Designing a nanobody against a Paenibacillus DUF3303 protein

How can a nanobody grip a largely helical surface that mixes acidic, basic and greasy side chains? Charges need partners to repay the water they shed, while nonpolar groups need a close fit. The target posing this problem is a DUF3303 domain-containing protein from Paenibacillus.

Target sequence: MYACMMEYRIEDKHREEYLDWLRQLAETHPQAILYEGTDQHGLFVEVWPASTAEEAQRIQDAARAGAAPWRELTVWTGGKINAWSFRRLT

Starting nanobody: QVQLVESGGGLVQPGGSLRLSCAASGFTLDNFTMYWVRQAPGKGPEWLSHMRWKTGKKKYTDSVKGRFTISRDNAKNTLYLQMNSLKPDDTAVYYCVADDLLTIGASYWGQGTQVTVSS

Computed backbone of the complex, before any changes:
């Protein structure tokens, strides 16, 4: 089992539009696990489970490139999205 | 075969209007976000406007807001860009782009249509 993780900040002025996009993301990709930071305002994390390292890599590459579905997100983050791939240890 | 075909470009004087069309064939657009993107010589791509096909929700970049209008015709599977009050700075190749919301990383591009705004 593998995962791709990404994190980014959304300024308050973009929050309403971002949450609307996030709701659509949750509907189209219910496998994604979505978090908002509790001690850092405006911090968000997406965790995308993957069955293989290759699948996690494809998700990572698409997010870094601002490809679908993350193209709208790059407007609010002001650029590239950092993403990382992981192997589950437990 | 999935295709996007733009049309409606041409030469127009400053202050004029054009309507661009993007006809989609080989797929339904229900789970797509559709974009208009332009690229002027020597510049990077500028993402002008988009519409989520299923809901009709649309957005514009500040440089075209109030002058350009994105719209659609569901029956014809066609996206439009009405461009008013055109300026020489609007001179570019205009592309239609379809982002597949269900398939990570899947986007389809048309071949583009030239818009030239000149006296």
């Amino acid at each position: 089992m593998y995962a791709c993780m990404m994190e980014y900040r959304i300024e308050d002025k973009h929050r309403e539009e971002y949450l609307d996009w996030l709701r659509q993301l949750a509907e189209t990709h219910p496998q994604a696990i979505l978090y908002e930071g509790t001690d850092q305002h405006g911090l968000f994390v997406e965790v995308w489970p993957a069955s293989t390292a290759e699948e996690a890599q494809r998700i990572q590459d698409a997010a870094r490139a601002g490809a679908a579905p993350w193209r709208e997100l790059t407007v609010w983050t002001g650029g590239k999205i950092n993403a990382w791939s992981f192997r589950r240890l437990t | 075969q999935v295709q996007l075909v733009e049309s409606g470009g041409g030469l127009v004087q400053p202050g004029g209007s054009l309507r661009l069309s993007c006809a989609a064939s080989g797929f339904t657009l229900d789970n797509f976000t559709m974009y208009w993107v332009r690229q002027a010589p020597g510049k990077g791509p500028e993402w002008l406007s988009h519409m989520r096909w299923k809901t009709g929700k649309k957005k514009y970049t500040d440089s075209v807001k109030g002058r350009f209008t994105i719209s659609r015709d569901n029956a014809k599977n066609t996206l439009y860009l009405q461009m008013n009050s055109l300026k020489p700075d609007d001179t570019a190749v205009y592309y239609c782009v379809a982002d597949d919301l269900l398939t990570i990383g899947a986007s389809y591009w048309g071949q583009g249509t030239q818009v030239t705004v000149s006296s």

All structures and outcomes here come from computational modelling, and none is confirmed by experiment. Numbering runs sequentially along each chain, with no antibody scheme. Residues belong to the nanobody unless marked as the target's. Each design is compared with the working design, the best so far.

1. Problem: What does p.Thr33Ser + p.Ile104Met, in CDR1 and CDR3, do to the starting nanobody? Solution: Predicted affinity falls sharply. Ser33 gives up a faint touch on target Glu72. Met104 keeps isoleucine's packing on target Trp48, Ile59 and Trp70 and adds Pro69. These contacts do not explain the fall, though flexible methionine may cost more to hold in place.

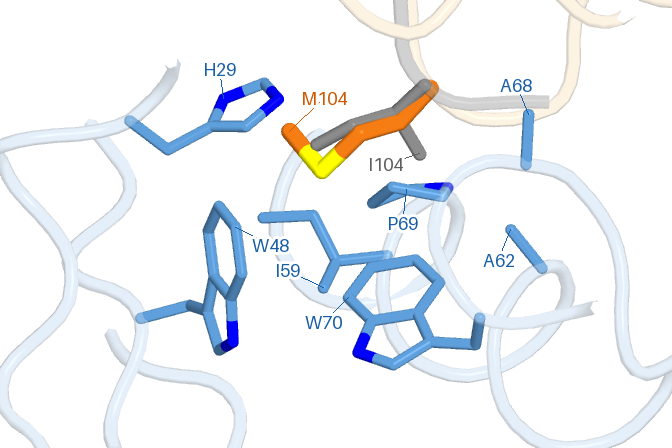
Edit p.Ile104Met near target Trp48, Ile59 and Trp70, with the old side chain gray, the new one orange and target residues blue. Dashes in these pictures mark polar contacts in a single prediction; the text counts only contacts that most of the models share.

2. Problem: How does CDR3 take p.Asp99Tyr + p.Leu102Phe? Solution: The pair is predicted to impair binding severely. Asp99 normally forms a salt bridge with target Arg71, and Leu102 rests on target Thr28. The new complex cannot be modelled reliably, so blaming the missing charge is only an inference.

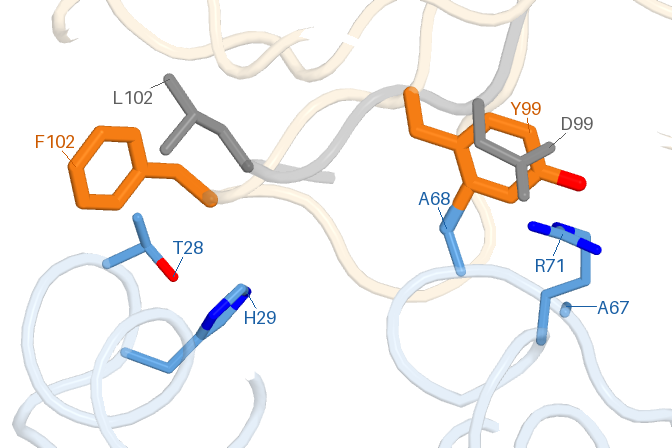
Edits p.Asp99Tyr + p.Leu102Phe near target Thr28 and Arg71.

3. Problem: What follows from p.Arg52Thr + p.Asp100Met, in CDR2 and CDR3? Solution: The design is far inferior by the score, with no dependable binding geometry. Arg52 bridges target Asp20 and Glu72 and hydrogen-bonds to Gln24, whereas Asp100 only grazes target Ala68. Short, neutral threonine is the likelier cause.

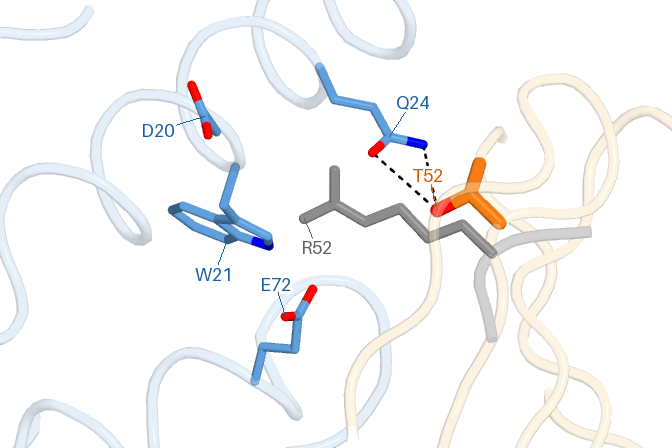
Edit p.Arg52Thr near target Asp20, Gln24 and Glu72.

4. Problem: What is the effect of p.Leu101Pro + p.Gly105Ala in CDR3? Solution: Predicted affinity rises, and this becomes the working design. Both positions keep their backbone hydrogen bonds, 101 to target His29 and 105 to target Ala68. Arg52 gains packing on target Trp21, and Trp53 on target Gln24 and Thr28, while Asp99 stops packing on target Arg71. Both edits restrict the backbone and may steady the loop.

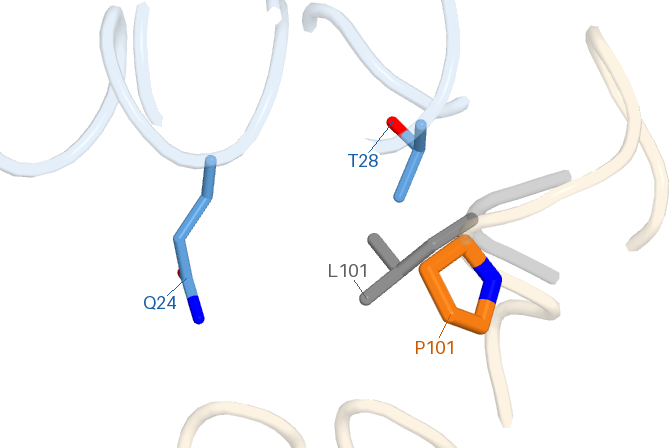
Edit p.Leu101Pro near target Gln24 and Thr28.

5. Problem: Where does p.Pro101Trp + p.Leu102Phe take the same loop? Solution: It is predicted to improve binding, and both edits carry forward. Trp101 retains the backbone bond to target His29 and spreads over target Trp21, Gln24, Leu25, Thr28 and Pro69. Phe102 stays on target Thr28 and adds a backbone bond to His29, which Ile104 now also contacts. The broad indole probably buries enough surface to outweigh the packing that Arg52 and Trp53 lose.

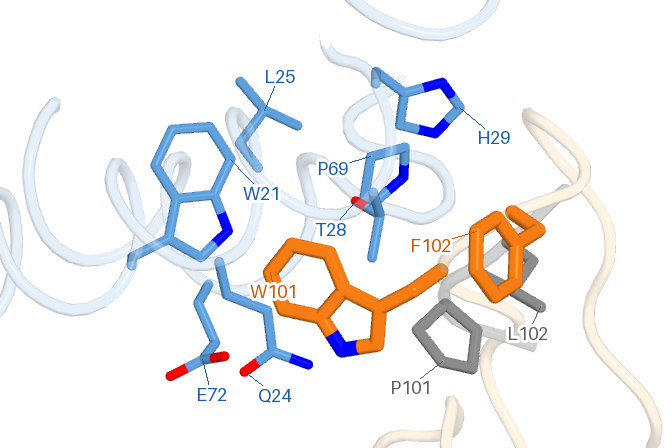
Edits p.Pro101Trp + p.Leu102Phe near target Trp21, Leu25, Thr28 and His29.

6. Problem: How does p.Thr33Leu + p.Tyr35Trp in CDR1 fare? Solution: It is predicted to be very harmful. Position 33 still brushes target Glu72, and 35 still lies against target Arg71. However, Arg52 trades its salt bridge with target Asp20 for target Gln24 contacts, and Phe102 and Ile104 let go of target His29. The added bulk may displace neighbouring loops.

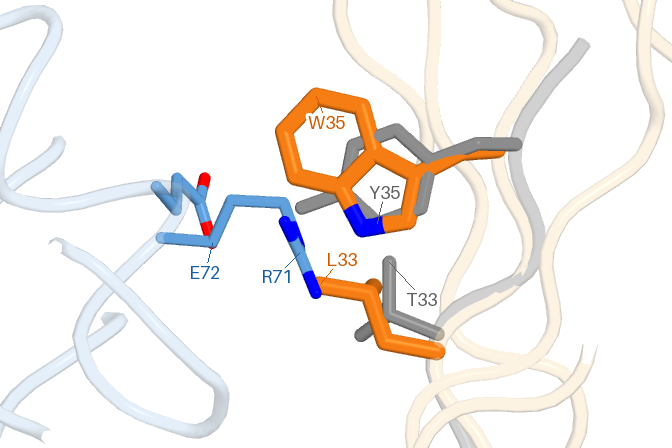
Edits p.Thr33Leu + p.Tyr35Trp near target Arg71 and Glu72.

7. Problem: What happens with p.Arg52Tyr + p.Lys59Arg in CDR2? Solution: Predicted affinity falls. Arg59 preserves lysine's salt bridge with target Glu17. Tyr52 packs against and hydrogen-bonds to target Gln24 but cannot replace the bridges to Asp20 and Glu72, the probable source of the loss. Phe102 and Ile104 also leave target His29.

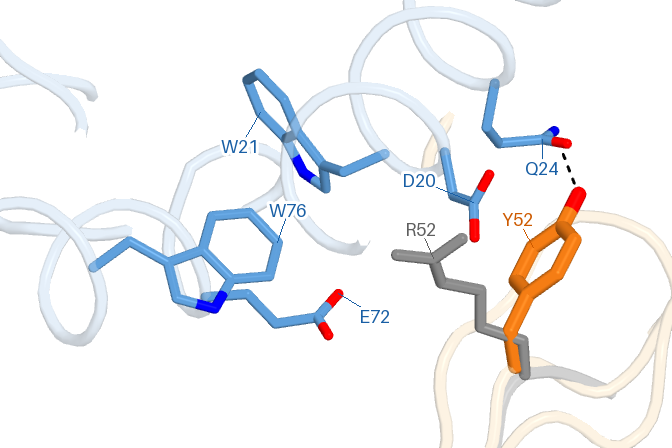
Edit p.Arg52Tyr near target Asp20, Gln24 and Glu72.

8. Problem: What comes of p.Tyr35Pro + p.Ile104Met, in CDR1 and CDR3? Solution: The score ranks it far inferior, and the modelled arrangement is uncertain. Proline removes the ring lying on target Arg71 and may distort its own strand. Methionine replaces the branched side chain nestled against target His29, Trp48 and Trp70. Either edit could be responsible.

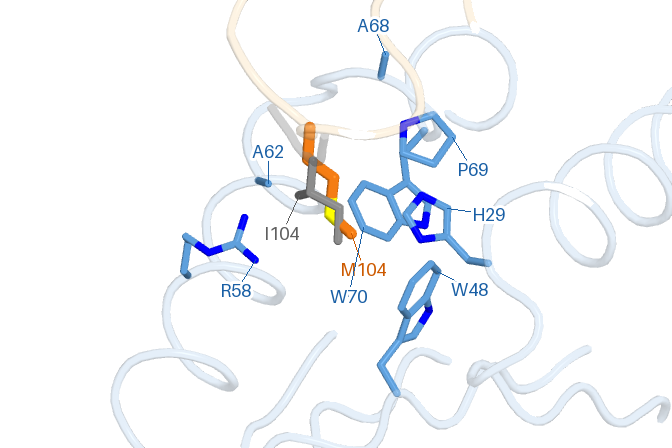
Edit p.Ile104Met near target His29, Trp48 and Trp70.

9. Problem: How does CDR2 respond to p.Arg52Phe + p.Lys54Asn? Solution: Predicted affinity falls steeply. Phe52 packs on target Trp21 and Gln24, and Asn54 hydrogen-bonds to Gln24. Gone are the salt bridges from 52 to target Asp20 and Glu72, from 54 to target Glu27, and from Lys57 to target Asp20. Neutral contacts seem a poor exchange on this acidic face.

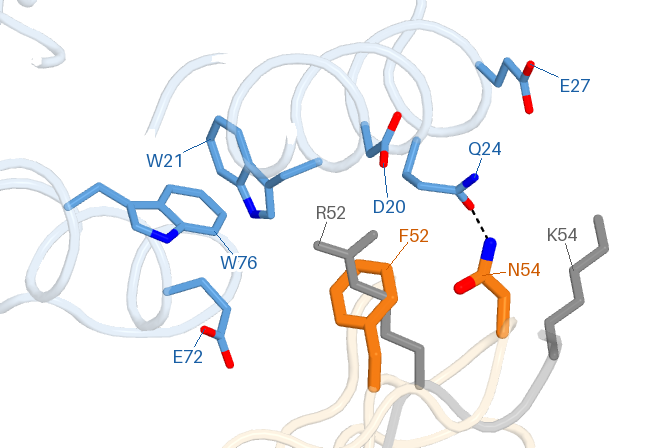
Edits p.Arg52Phe + p.Lys54Asn near target Asp20, Gln24, Glu27 and Glu72.

10. Problem: What about p.Arg52His + p.Lys54Leu at the same positions? Solution: This is predicted to impair binding greatly. His52 only skims target Gln24 and Glu72, and Leu54 leans on Gln24, leaving neither with a salt bridge. Histidine, shorter and mostly uncharged, apparently cannot stand in for arginine.

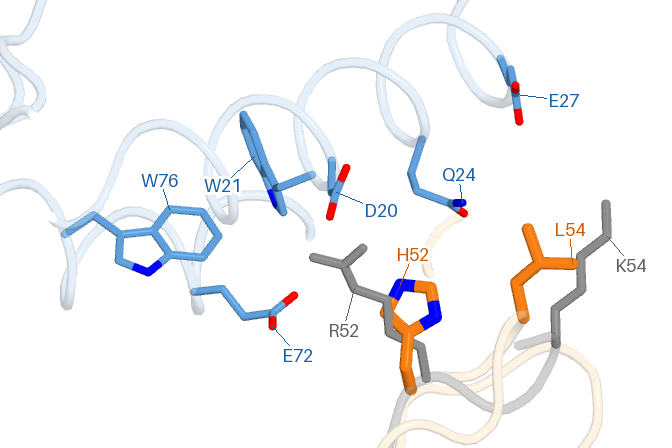
Edits p.Arg52His + p.Lys54Leu near target Asp20, Glu27 and Glu72.

11. Problem: What does p.Phe102Tyr + p.Ala105Gly do in CDR3? Solution: It is predicted to be harmless but no help, so the working design stands. Tyr102 keeps the packing on target Thr28 without the backbone bond to His29. Gly105 bonds to target Ala68 just as alanine does, which suggests that the backbone matters more here than the methyl group.

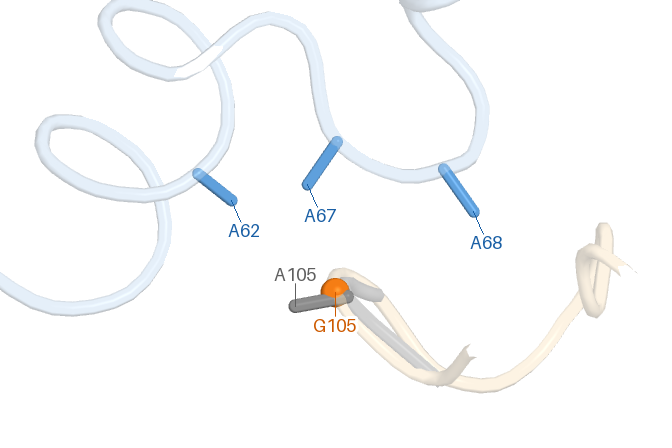
Edit p.Ala105Gly near target Ala62, Ala67 and Ala68.

12. Problem: How does p.Tyr35Lys + p.Lys57His, in CDR1 and CDR2, compare? Solution: Predicted affinity falls a long way. Lys35 puts a positive charge beside target Arg71 where a ring used to pack, and framework Trp47 loses its hold on that arginine. His57 gives up the salt bridge to target Asp20. Repulsion and lost attraction plausibly add together.

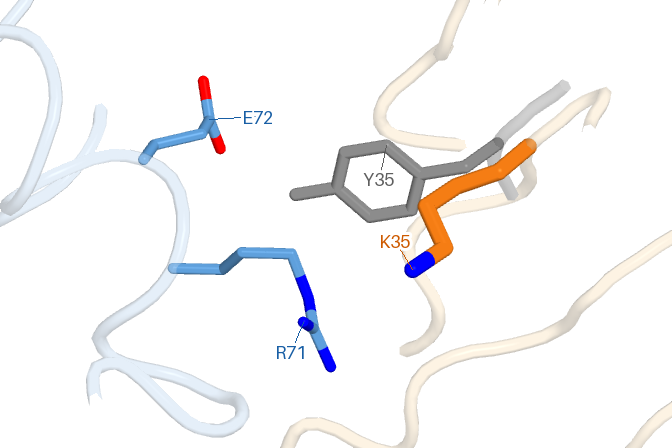
Edit p.Tyr35Lys near target Arg71 and Glu72.

13. Problem: What results from p.Ile104Arg + p.Ser107Tyr in CDR3? Solution: The pair is predicted to be highly harmful, and no trustworthy complex emerges. Arginine would bring charge to isoleucine's greasy seat by target Trp48 and Trp70. Tyrosine might crowd target Arg71, to which Ser107 hydrogen-bonds.

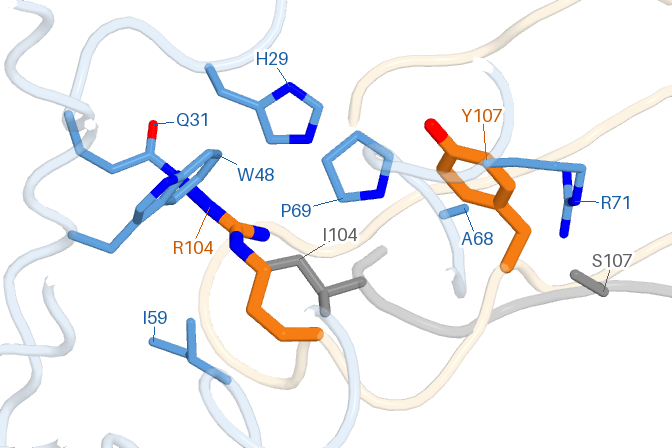
Edits p.Ile104Arg + p.Ser107Tyr near target Trp48, Ile59 and Arg71.

14. Problem: What is the outcome of p.Arg52Thr + p.Phe102Ala, in CDR2 and CDR3? Solution: The design is inferior by the score. Thr52 forfeits the salt bridges to target Asp20 and Glu72, and Ala102 no longer covers target Thr28. Tyr35 takes over from His50 in hydrogen-bonding to target Glu72, seemingly too little compensation for the two shortened side chains.

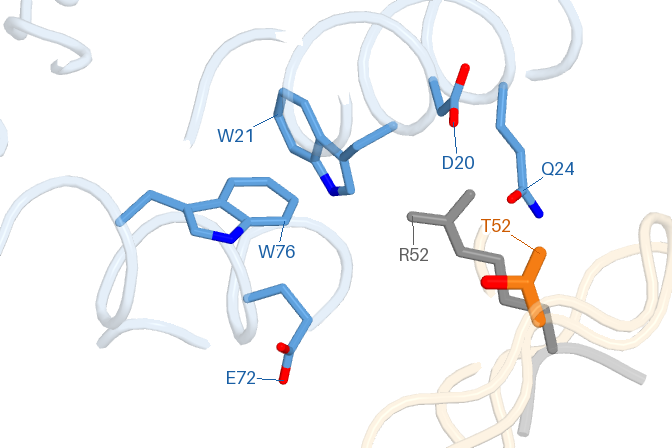
Edit p.Arg52Thr near target Asp20, Trp21 and Glu72.

15. Problem: How does p.Lys57His + p.Trp101Ser, in CDR2 and CDR3, turn out? Solution: Predicted affinity falls heavily. Ser101 makes a backbone bond to target Thr28 but abandons tryptophan's broad packing, including on target Trp21, Leu25 and Pro69. His57 again loses the bridge to target Asp20, so the blame cannot be divided.

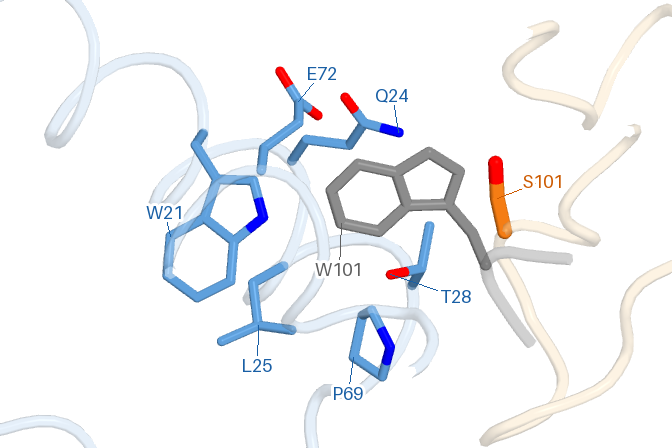
Edit p.Trp101Ser near target Trp21, Leu25, Thr28 and Pro69.

16. Problem: What does p.Tyr35Trp + p.Asp100Ser change, in CDR1 and CDR3? Solution: Predicted affinity holds about level, and the edits are not kept. Trp35 covers target Arg71 and now Glu72, to which Thr33 gains a hydrogen bond. Position 100 remains marginal near target Ala68. Tryptophan can thus fit at 35, hinting that design 6 suffers from Leu33 or from the combined bulk.

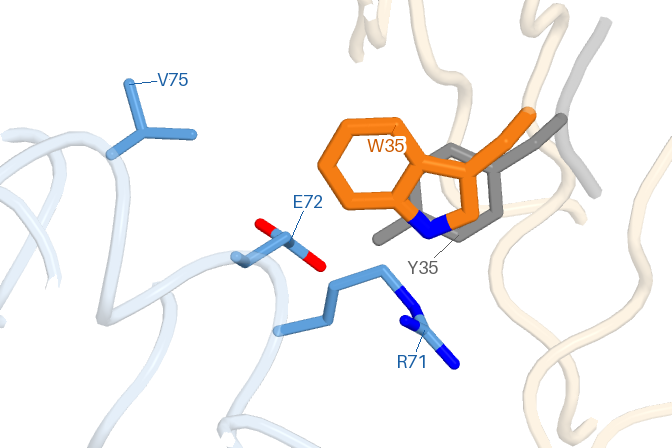
Edit p.Tyr35Trp near target Arg71, Glu72 and Val75.

17. Problem: What is the effect of p.Asn31Gly + p.Trp53Leu, in CDR1 and CDR2? Solution: The pair is predicted to be helpful and is kept. Neither position contacts the target steadily, before or after. Arg52 and Lys54 gain packing on target Gln24, while Phe102 loses its backbone bond to target His29. The benefit is presumably indirect, perhaps through loop shape.

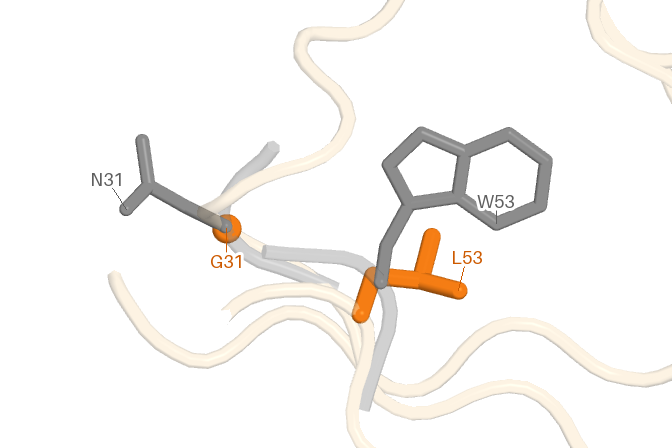
Edits p.Asn31Gly + p.Trp53Leu, with no target residue near enough to draw.

Design 17 is the best overall, far superior to the start by the score and with a confidently modelled interface. It carries p.Asn31Gly + p.Trp53Leu + p.Leu101Trp + p.Leu102Phe + p.Gly105Ala.

Final nanobody: QVQLVESGGGLVQPGGSLRLSCAASGFTLDGFTMYWVRQAPGKGPEWLSHMRLKTGKKKYTDSVKGRFTISRDNAKNTLYLQMNSLKPDDTAVYYCVADDWFTIAASYWGQGTQVTVSS

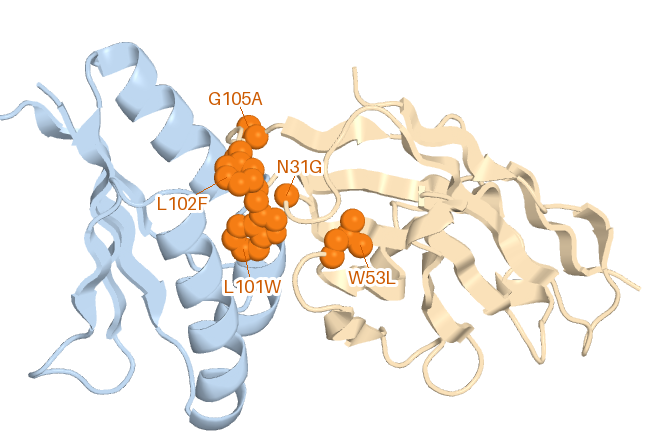
The final complex, with the target pale blue, the nanobody pale orange and side chains that differ from the start as orange spheres.

What does this target want? Since every edit comes paired, single assignments remain inferences. The predictions favor positive CDR2 side chains facing its acids: Arg52 for target Asp20 and Glu72, Lys54 for target Glu27, and Lys59 for target Glu17, with His50 also bonding to target Glu72. Around target Arg71 they favor an aromatic ring at 35, Trp47, acidic Asp99 and small, polar Ser107.

In CDR3 they favor tryptophan at 101 against target Trp21, Leu25 and Pro69, an aromatic ring at 102 on target Thr28, isoleucine at 104 by target Trp48 and Trp70, and alanine or glycine at 105, whose backbone pairs with target Ala68. They argue against neutralizing 52, shrinking 101, placing lysine or proline at 35, putting methionine or arginine at 104, and enlarging 33 and 35 together.